Scientist: The target is antibiotic biosynthesis monooxygenase from an Acidimicrobiaceae bacterium.

Target sequence: MQLIYFETVRDSHDNDDLHATAVADMRVLAEETDGFVQWRDRDEGLTYWGVVIFENEEAAVRWSTHPDHARIHNLAEGGLYASIRTIAFDSVRDKSYRDGA

Starting nanobody, numbered sequentially: QVQLVESGGGLVQPGGRLRLSCAASGFDIKYYRNQWYRQSPGTERELVAAIFNYRDSTDYGDSVKGRFTISRDNAKTTVYLEMNSLKPEDTATYYCSASAIFSQYWGRGTQVTVSS

In silico complex, binder last:
């Protein structure tokens, strides 16, 4: 699996609407990408962060290279974010337990 | 599956009131703009009210300002339209909508009829 950590920081709440709708369309695009596994995020006001998980790097690349991904990014580059950070991780182990099994 | 389901429509007399509800499922409405539109036979669909992500700021069509109020409850994933002082001209099918930059979702509509 590949996990992508993402973080955005804004200077003010003036662009909350553009930020929220950019997140919505980015998540829709990820969920429609073959190999999508999970999206989890946290809104801490001016700091927004989360993770998106794909089955493999090929799936993550399909998402990040989609034309609509670039269009959403171009709207954000218009001064929406003070900083943007992404980190890609490859899984080494994948383990899960079910409580009460 | 994304779904919007309107309810609360019906027949009312002029001067009456109704509350429309729009239950959303399959997505987090707090990341979307939410709107109510309406359409009468033979006309184009028109915006009635919108609620935005910035402090839930609102906008209204000129013909409904002061009479209608849009609101939402993000925890219940529901959008509301309070309609007061209803007029025959408000007779229409009312549609709930949720929109992002590119994505837009529509409900099936609920009928509101204002008649003596």
């Amino acid at each position: 699996m590949q996990l992508i950590y993402f973080e955005t920081v804004r200077d003010s709440h003036d662009n909350d609407d553009l930020h929220a709708t950019a997140v919505a369309d980015m998540r829709v695009l990820a969920e429609e990408t073959d190999g999508f596994v999970q999206w989890r995020d946290r809104d801490e006001g001016l700091t927004y962060w989360g993770v998106v998980i794909f089955e493999n790097e090929e799936a993550a690349v399909r998402w990040s290279t989609h034309p609509d991904h670039a269009r959403i990014h171009n709207l954000a580059e218009g001064g929406l974010y003070a900083s943007i950070r992404t980190i890609a991780f490859d899984s080494v182990r994948d383990k899960s337990y079910r409580d009460g099994a | 599956q994304v779904q919007l389901v309107e309810s609360g429509g019906g027949l009312v007399q002029p001067g009456g009131r109704l509350r429309l509800s729009c239950a959303a499922s399959g997505f987090d409405i707090k990341y979307y703009r939410n709107q109510w539109y309406r359409q009468s036979p033979g006309t184009e669909r028109e915006l009635v009210a919108a609620i935005f992500n910035y402090r839930d700021s609102t906008d209204y069509g000129d013909s409904v300002k002061g009479r209608f109020t849009i609101s939402r409850d993000n925890a219940k994933t529901t959008v509301y339209l309070e309609m007061n002082s209803l007029k025959p001209e408000d007779t229409a099918t009312y549609y709930c909508s949720a929109s992002a930059i590119f994505s837009q979702y529509w409900g099936r509509g609920t009928q509101v009829t204002v008649s003596s």

Colleague: All structures and binding effects here are computed predictions, not measurements.

Scientist: True or false: changing the binder with I101N strengthens predicted binding.

Colleague: False; predicted binding gets far weaker. Ile101, in the binder's CDR3 loop, rests against the target's helical residues Thr21, Ala22 and Leu75, while its backbone hydrogen-bonds to Asp25. With asparagine, no reliable complex emerges. A polar amide probably suits this largely nonpolar patch poorly, so isoleucine stays.

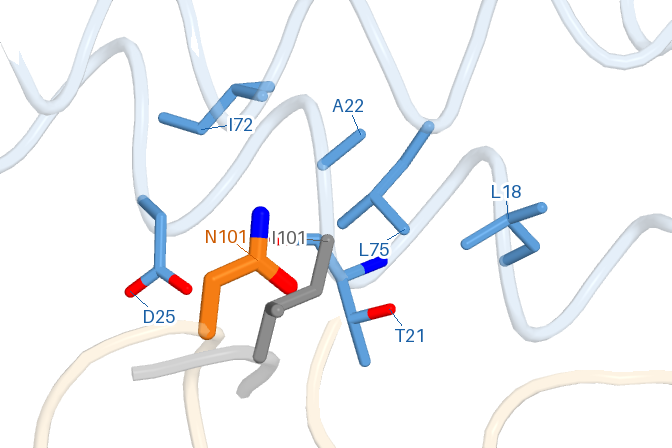
I101N overlaid on the earlier pose near Thr21, Ala22 and Leu75, with the old side chain gray, the new one orange and target residues blue. In every panel, a dashed line is a polar contact in that particular model; the text counts only contacts that most of the models share.

Scientist: Does Y31W impair binding?

Colleague: No, it improves predicted binding. In CDR1, Tyr31 touches the target's Ala20, Val23 and Ala24 on a helix and Tyr48 on a strand. Tryptophan keeps all of these and reaches target Asp43, which also gains a salt bridge to binder Lys30. The larger ring plausibly spans helix and strand better. Trp31 joins the working design.

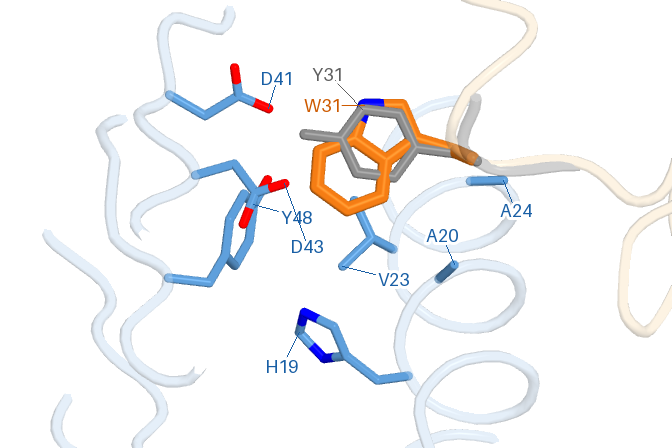
Y31W with target Ala20, Val23, Ala24, Asp43 and Tyr48.

Scientist: Is S103T bad news for binding?

Colleague: No, good news: predicted binding rises, and Thr103 is carried forward. Both serine and threonine at this CDR3 position hydrogen-bond to target Asp25 through backbone and side chain. Elsewhere, binder Tyr54 trades contact with target Asp16 for Asp14. The contacts don't clearly explain the gain, though threonine's branching might steady the hydroxyl.

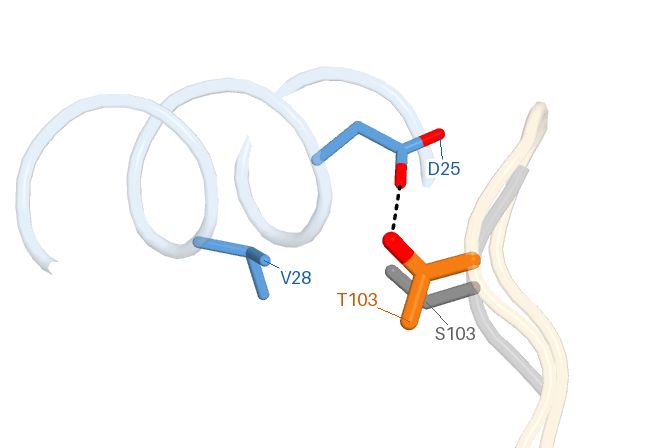
S103T with target Asp25 and Val28.

Scientist: Does A100L lose or gain affinity relative to the working design?

Colleague: It loses a great deal of predicted affinity and is dropped. Ala100, in CDR3, sits against target Thr21, whereas the leucine variant has no dependable placement. A methyl group may be about all that fits so close to the helix.

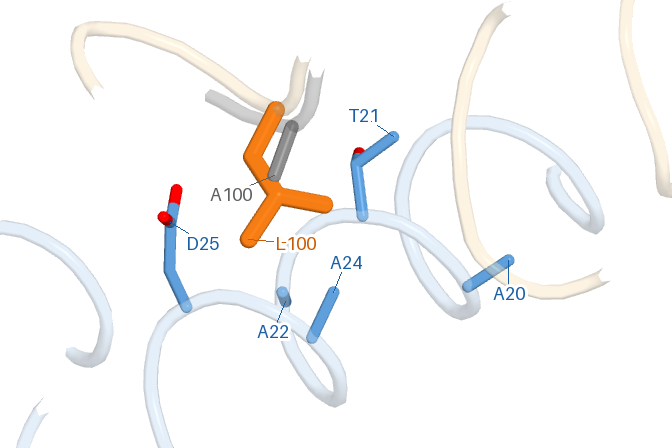
A100L overlaid on the earlier pose near target Thr21, Ala24 and Asp25.

Scientist: Good or bad for binding: I101L?

Colleague: Very bad, by prediction, so Ile101 remains. Leucine is just as nonpolar, yet the fit against target Thr21, Ala22 and Leu75 gives way to an uncertain pose. Leucine branches farther from the backbone, which suggests that shape matters here as well as greasiness.

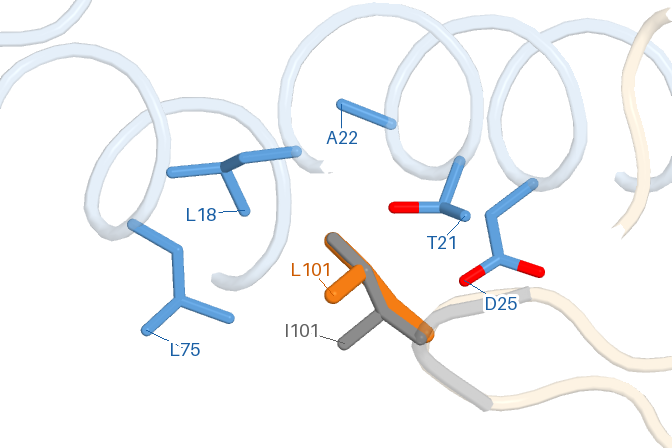
I101L with target Thr21, Ala22 and Leu75.

Scientist: Is R33Y predicted to improve on the working design?

Colleague: No, it is a large step backward. Arg33, in CDR1, lies against target Asp17 and Thr21 and forms a salt bridge with Asp17. Tyrosine cannot supply that positive charge, which may be why no convincing complex is found. Arginine is kept.

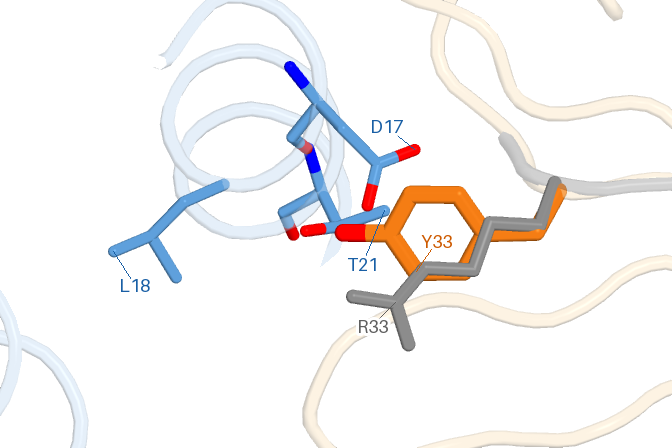
R33Y overlaid on the earlier pose near target Asp17 and Thr21.

Scientist: True or false: W31M strengthens binding.

Colleague: False; modelled binding gets much weaker, and the change is discarded. In the working design, Trp31 covers the target from Ala20, Val23 and Ala24 across to Asp43 and Tyr48, with a backbone hydrogen bond to Thr21. Methionine leaves the pose unresolved. A flexible chain is probably a poor substitute for a broad, rigid ring.

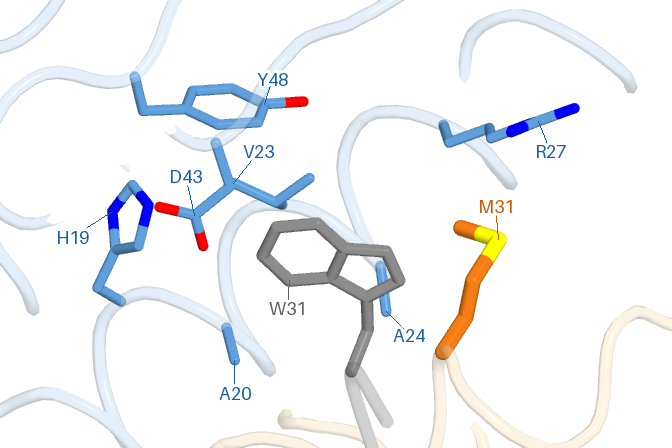
W31M with target Ala20, Val23, Ala24, Asp43 and Tyr48.

Scientist: Does A100S impair binding?

Colleague: Yes, predicted binding is severely impaired, so alanine stays. Serine adds only a hydroxyl to the side chain touching target Thr21, yet the binder no longer docks convincingly. Bulk seems an incomplete explanation; burying a polar group there may also be costly.

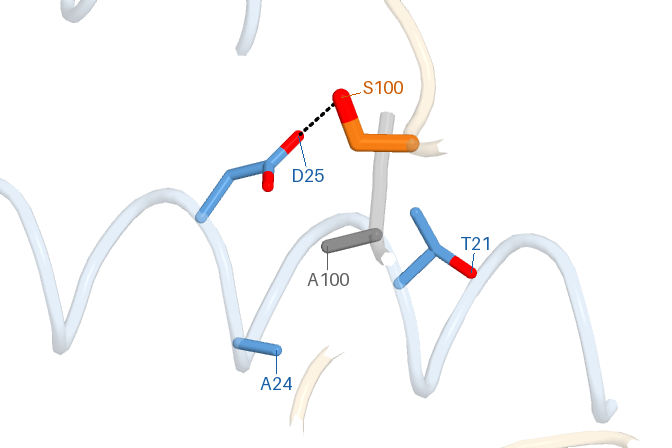
A100S with target Thr21, Ala24 and Asp25.

Scientist: Is W31N bad news?

Colleague: Yes, predicted binding suffers, and Trp31 is retained. Asparagine still touches target Ala20 but loses Val23, Ala24, Asp43, Tyr48 and the backbone bond to Thr21. It appears too small to cover this surface. Why it fares less badly than methionine is unclear.

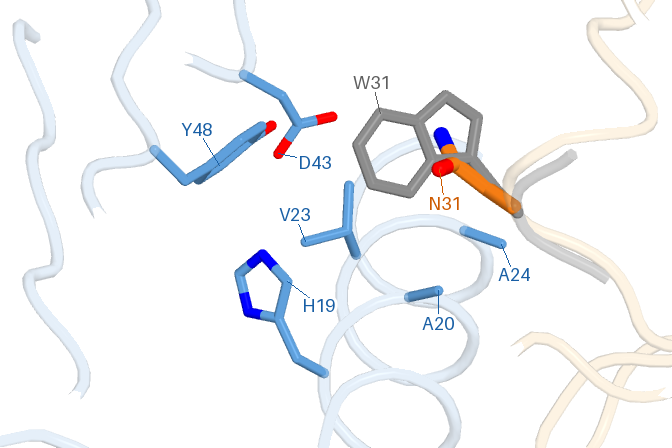
W31N with target Ala20, Val23, Ala24, Asp43 and Tyr48.

Scientist: Does N53K lose or gain affinity?

Colleague: It loses predicted affinity and is set aside. Asn53, in CDR2, touches target Asp17 and Ala20, hydrogen-bonding to Asp17 through both backbone and side chain. Lysine keeps the contacts and backbone bond, loses the side-chain bond and reaches Asp16. It forms no salt bridge with either aspartate, so its charge may be confined without compensation.

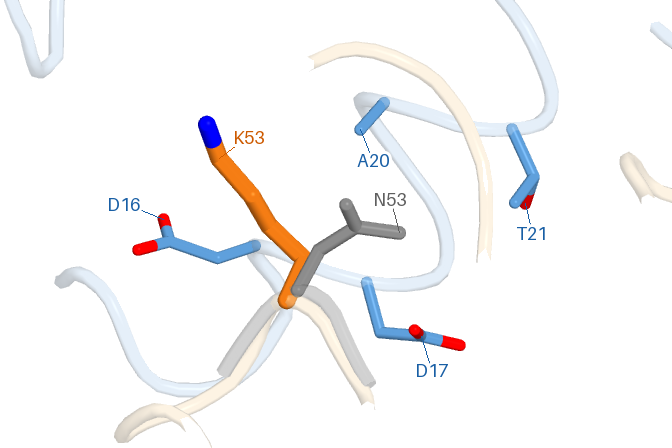
N53K with target Asp16, Asp17 and Ala20.

Scientist: Good or bad: I101T?

Colleague: Very bad for predicted binding, so the working design stands. Threonine branches like isoleucine but is shorter and polar, and no trustworthy pose remains. Alongside asparagine and leucine, it suggests that target Thr21, Ala22 and Leu75 need isoleucine's shape and nonpolar character together.

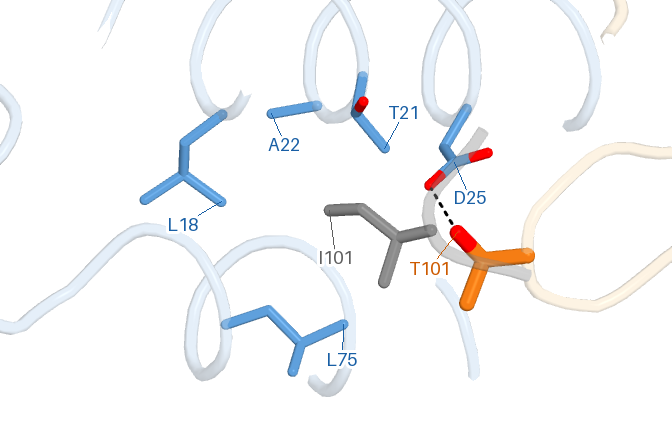
I101T with target Thr21, Ala22 and Leu75.

Scientist: Is N53I predicted to be an improvement?

Colleague: No, it is roughly equal, and Asn53 stays. Like lysine, isoleucine touches target Asp16, Asp17 and Ala20 and keeps only the backbone bond to Asp17. Binder Tyr54 gains hydrogen bonds to Asp14 and Asp17 and contact with Asp16, while binder Trp31 loses Ala24 and Arg33 stops packing against Asp17. These shifts may cancel out, and asparagine's side-chain bond seems replaceable.

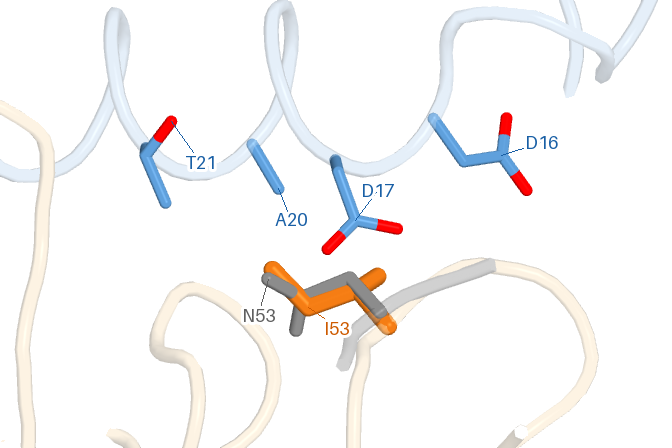
N53I with target Asp16, Asp17 and Ala20.

Scientist: True or false: Y32S strengthens binding.

Colleague: False; predicted binding falls sharply, so tyrosine is kept. Tyr32, in CDR1, contacts only target Ala24, yet serine leaves no credible complex. That contact alone hardly explains the drop; the ring may also support the binder's loops.

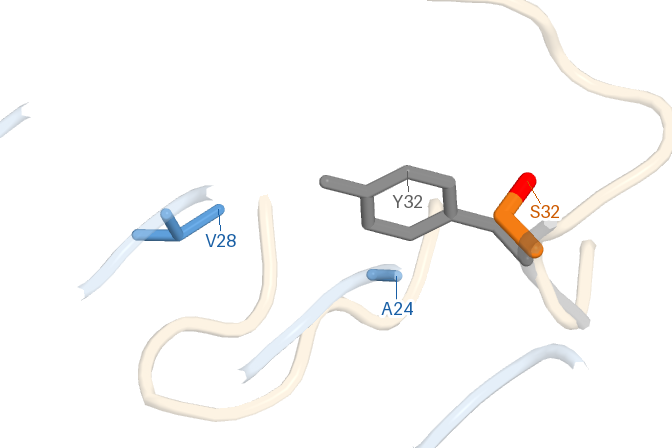
Y32S overlaid on the earlier pose near target Ala24 and Val28.

Scientist: Does F102S impair binding?

Colleague: Yes, drastically in the prediction, and Phe102 remains. This CDR3 residue lies against target Asp25, Arg71 and Ile72, with its backbone hydrogen-bonded to Asp25. The serine variant cannot be placed reliably. Serine has the same backbone groups, so the ring's packing between helices is probably what is missed.

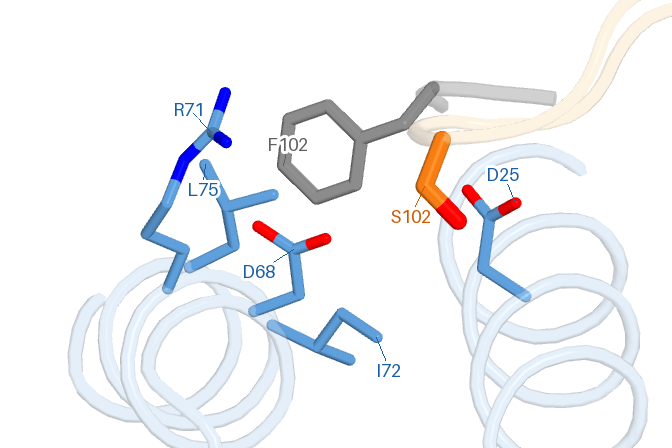
F102S overlaid on the earlier pose near target Asp25, Arg71 and Ile72.

Scientist: Is A100H bad news?

Colleague: Yes, predicted binding suffers heavily, and the change is rejected. Replacing the methyl against target Thr21 with histidine leaves no settled pose. The ring is both bulky and polar, combining the likely drawbacks of leucine and serine.

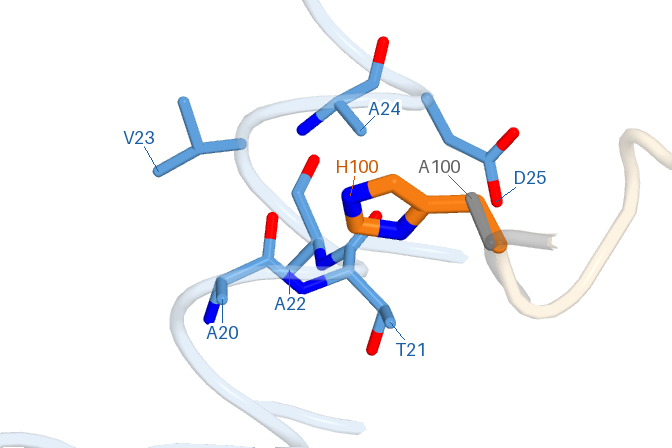
A100H overlaid on the earlier pose near target Thr21, Ala24 and Asp25.

Scientist: Does W31I lose or gain affinity?

Colleague: It loses much of its predicted affinity, so tryptophan stays. The contacts running from target Ala20 to Tyr48 give way to an unreliable pose. As with methionine, being nonpolar seems insufficient; only the aromatic residues tried here serve well.

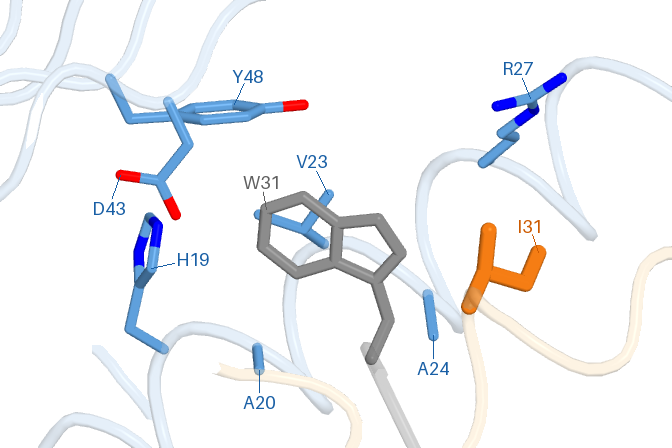
W31I with target Ala20, Val23, Ala24, Asp43 and Tyr48.

Scientist: Good or bad: Y54A?

Colleague: Good for predicted binding, and Ala54 is adopted. Tyr54, in CDR2, leans on target His13 and Asp14, while alanine only grazes Asp16 and Asp17. Binder Asn53 also loses its packing and a hydrogen bond with Asp17. These losses don't explain the gain, though a bulky ring may sit awkwardly on this polar, acidic stretch.

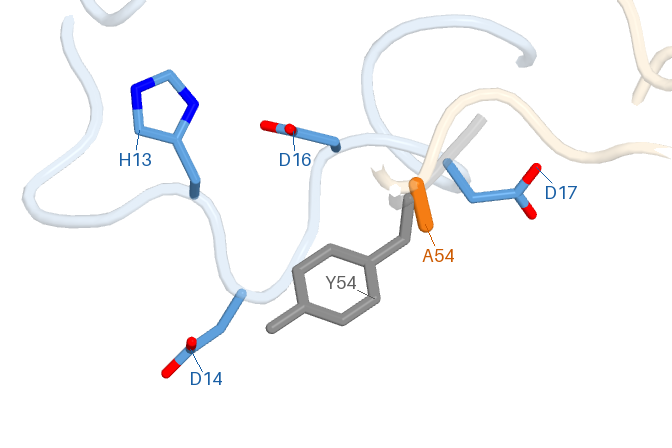
Y54A with target His13, Asp14, Asp16 and Asp17.

Scientist: Which design is best overall?

Colleague: The one carrying Y31W+S103T+Y54A. It is predicted to bind far better than the start, with a confidently modelled interface.

Final sequence: QVQLVESGGGLVQPGGRLRLSCAASGFDIKWYRNQWYRQSPGTERELVAAIFNARDSTDYGDSVKGRFTISRDNAKTTVYLEMNSLKPEDTATYYCSASAIFTQYWGRGTQVTVSS

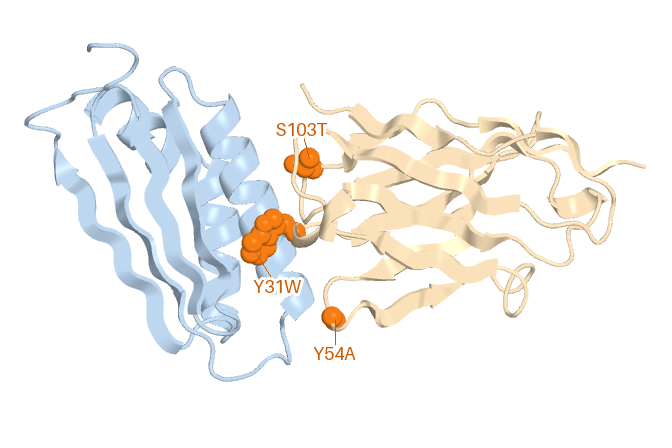
The final complex, with the target pale blue, the binder pale orange and side chains that differ from the start as orange spheres.

Scientist: What does this target want from a binder?

Colleague: The predictions favor a close fit along the target helix from Asp17 to Asp25. Binder position 31 needs a broad aromatic, preferably tryptophan, reaching across to target Tyr48 and Asp43, where binder Lys30 adds a salt bridge. Position 32 favors tyrosine against target Ala24, and 33 favors arginine paired with Asp17.

In CDR3, they favor a tiny, nonpolar alanine at 100, isoleucine specifically at 101, and phenylalanine at 102 against target Arg71 and Ile72. The backbone of 101 through 103 holds target Asp25, helped by a hydroxyl at 103, preferably threonine's.

CDR2 looks more forgiving, accepting asparagine or isoleucine at 53 and preferring alanine to tyrosine at 54. The predictions argue against lysine at 53, bulk or polarity at 100, even conservative swaps at 101, losing the charge at 33, and removing the rings at 31, 32 or 102.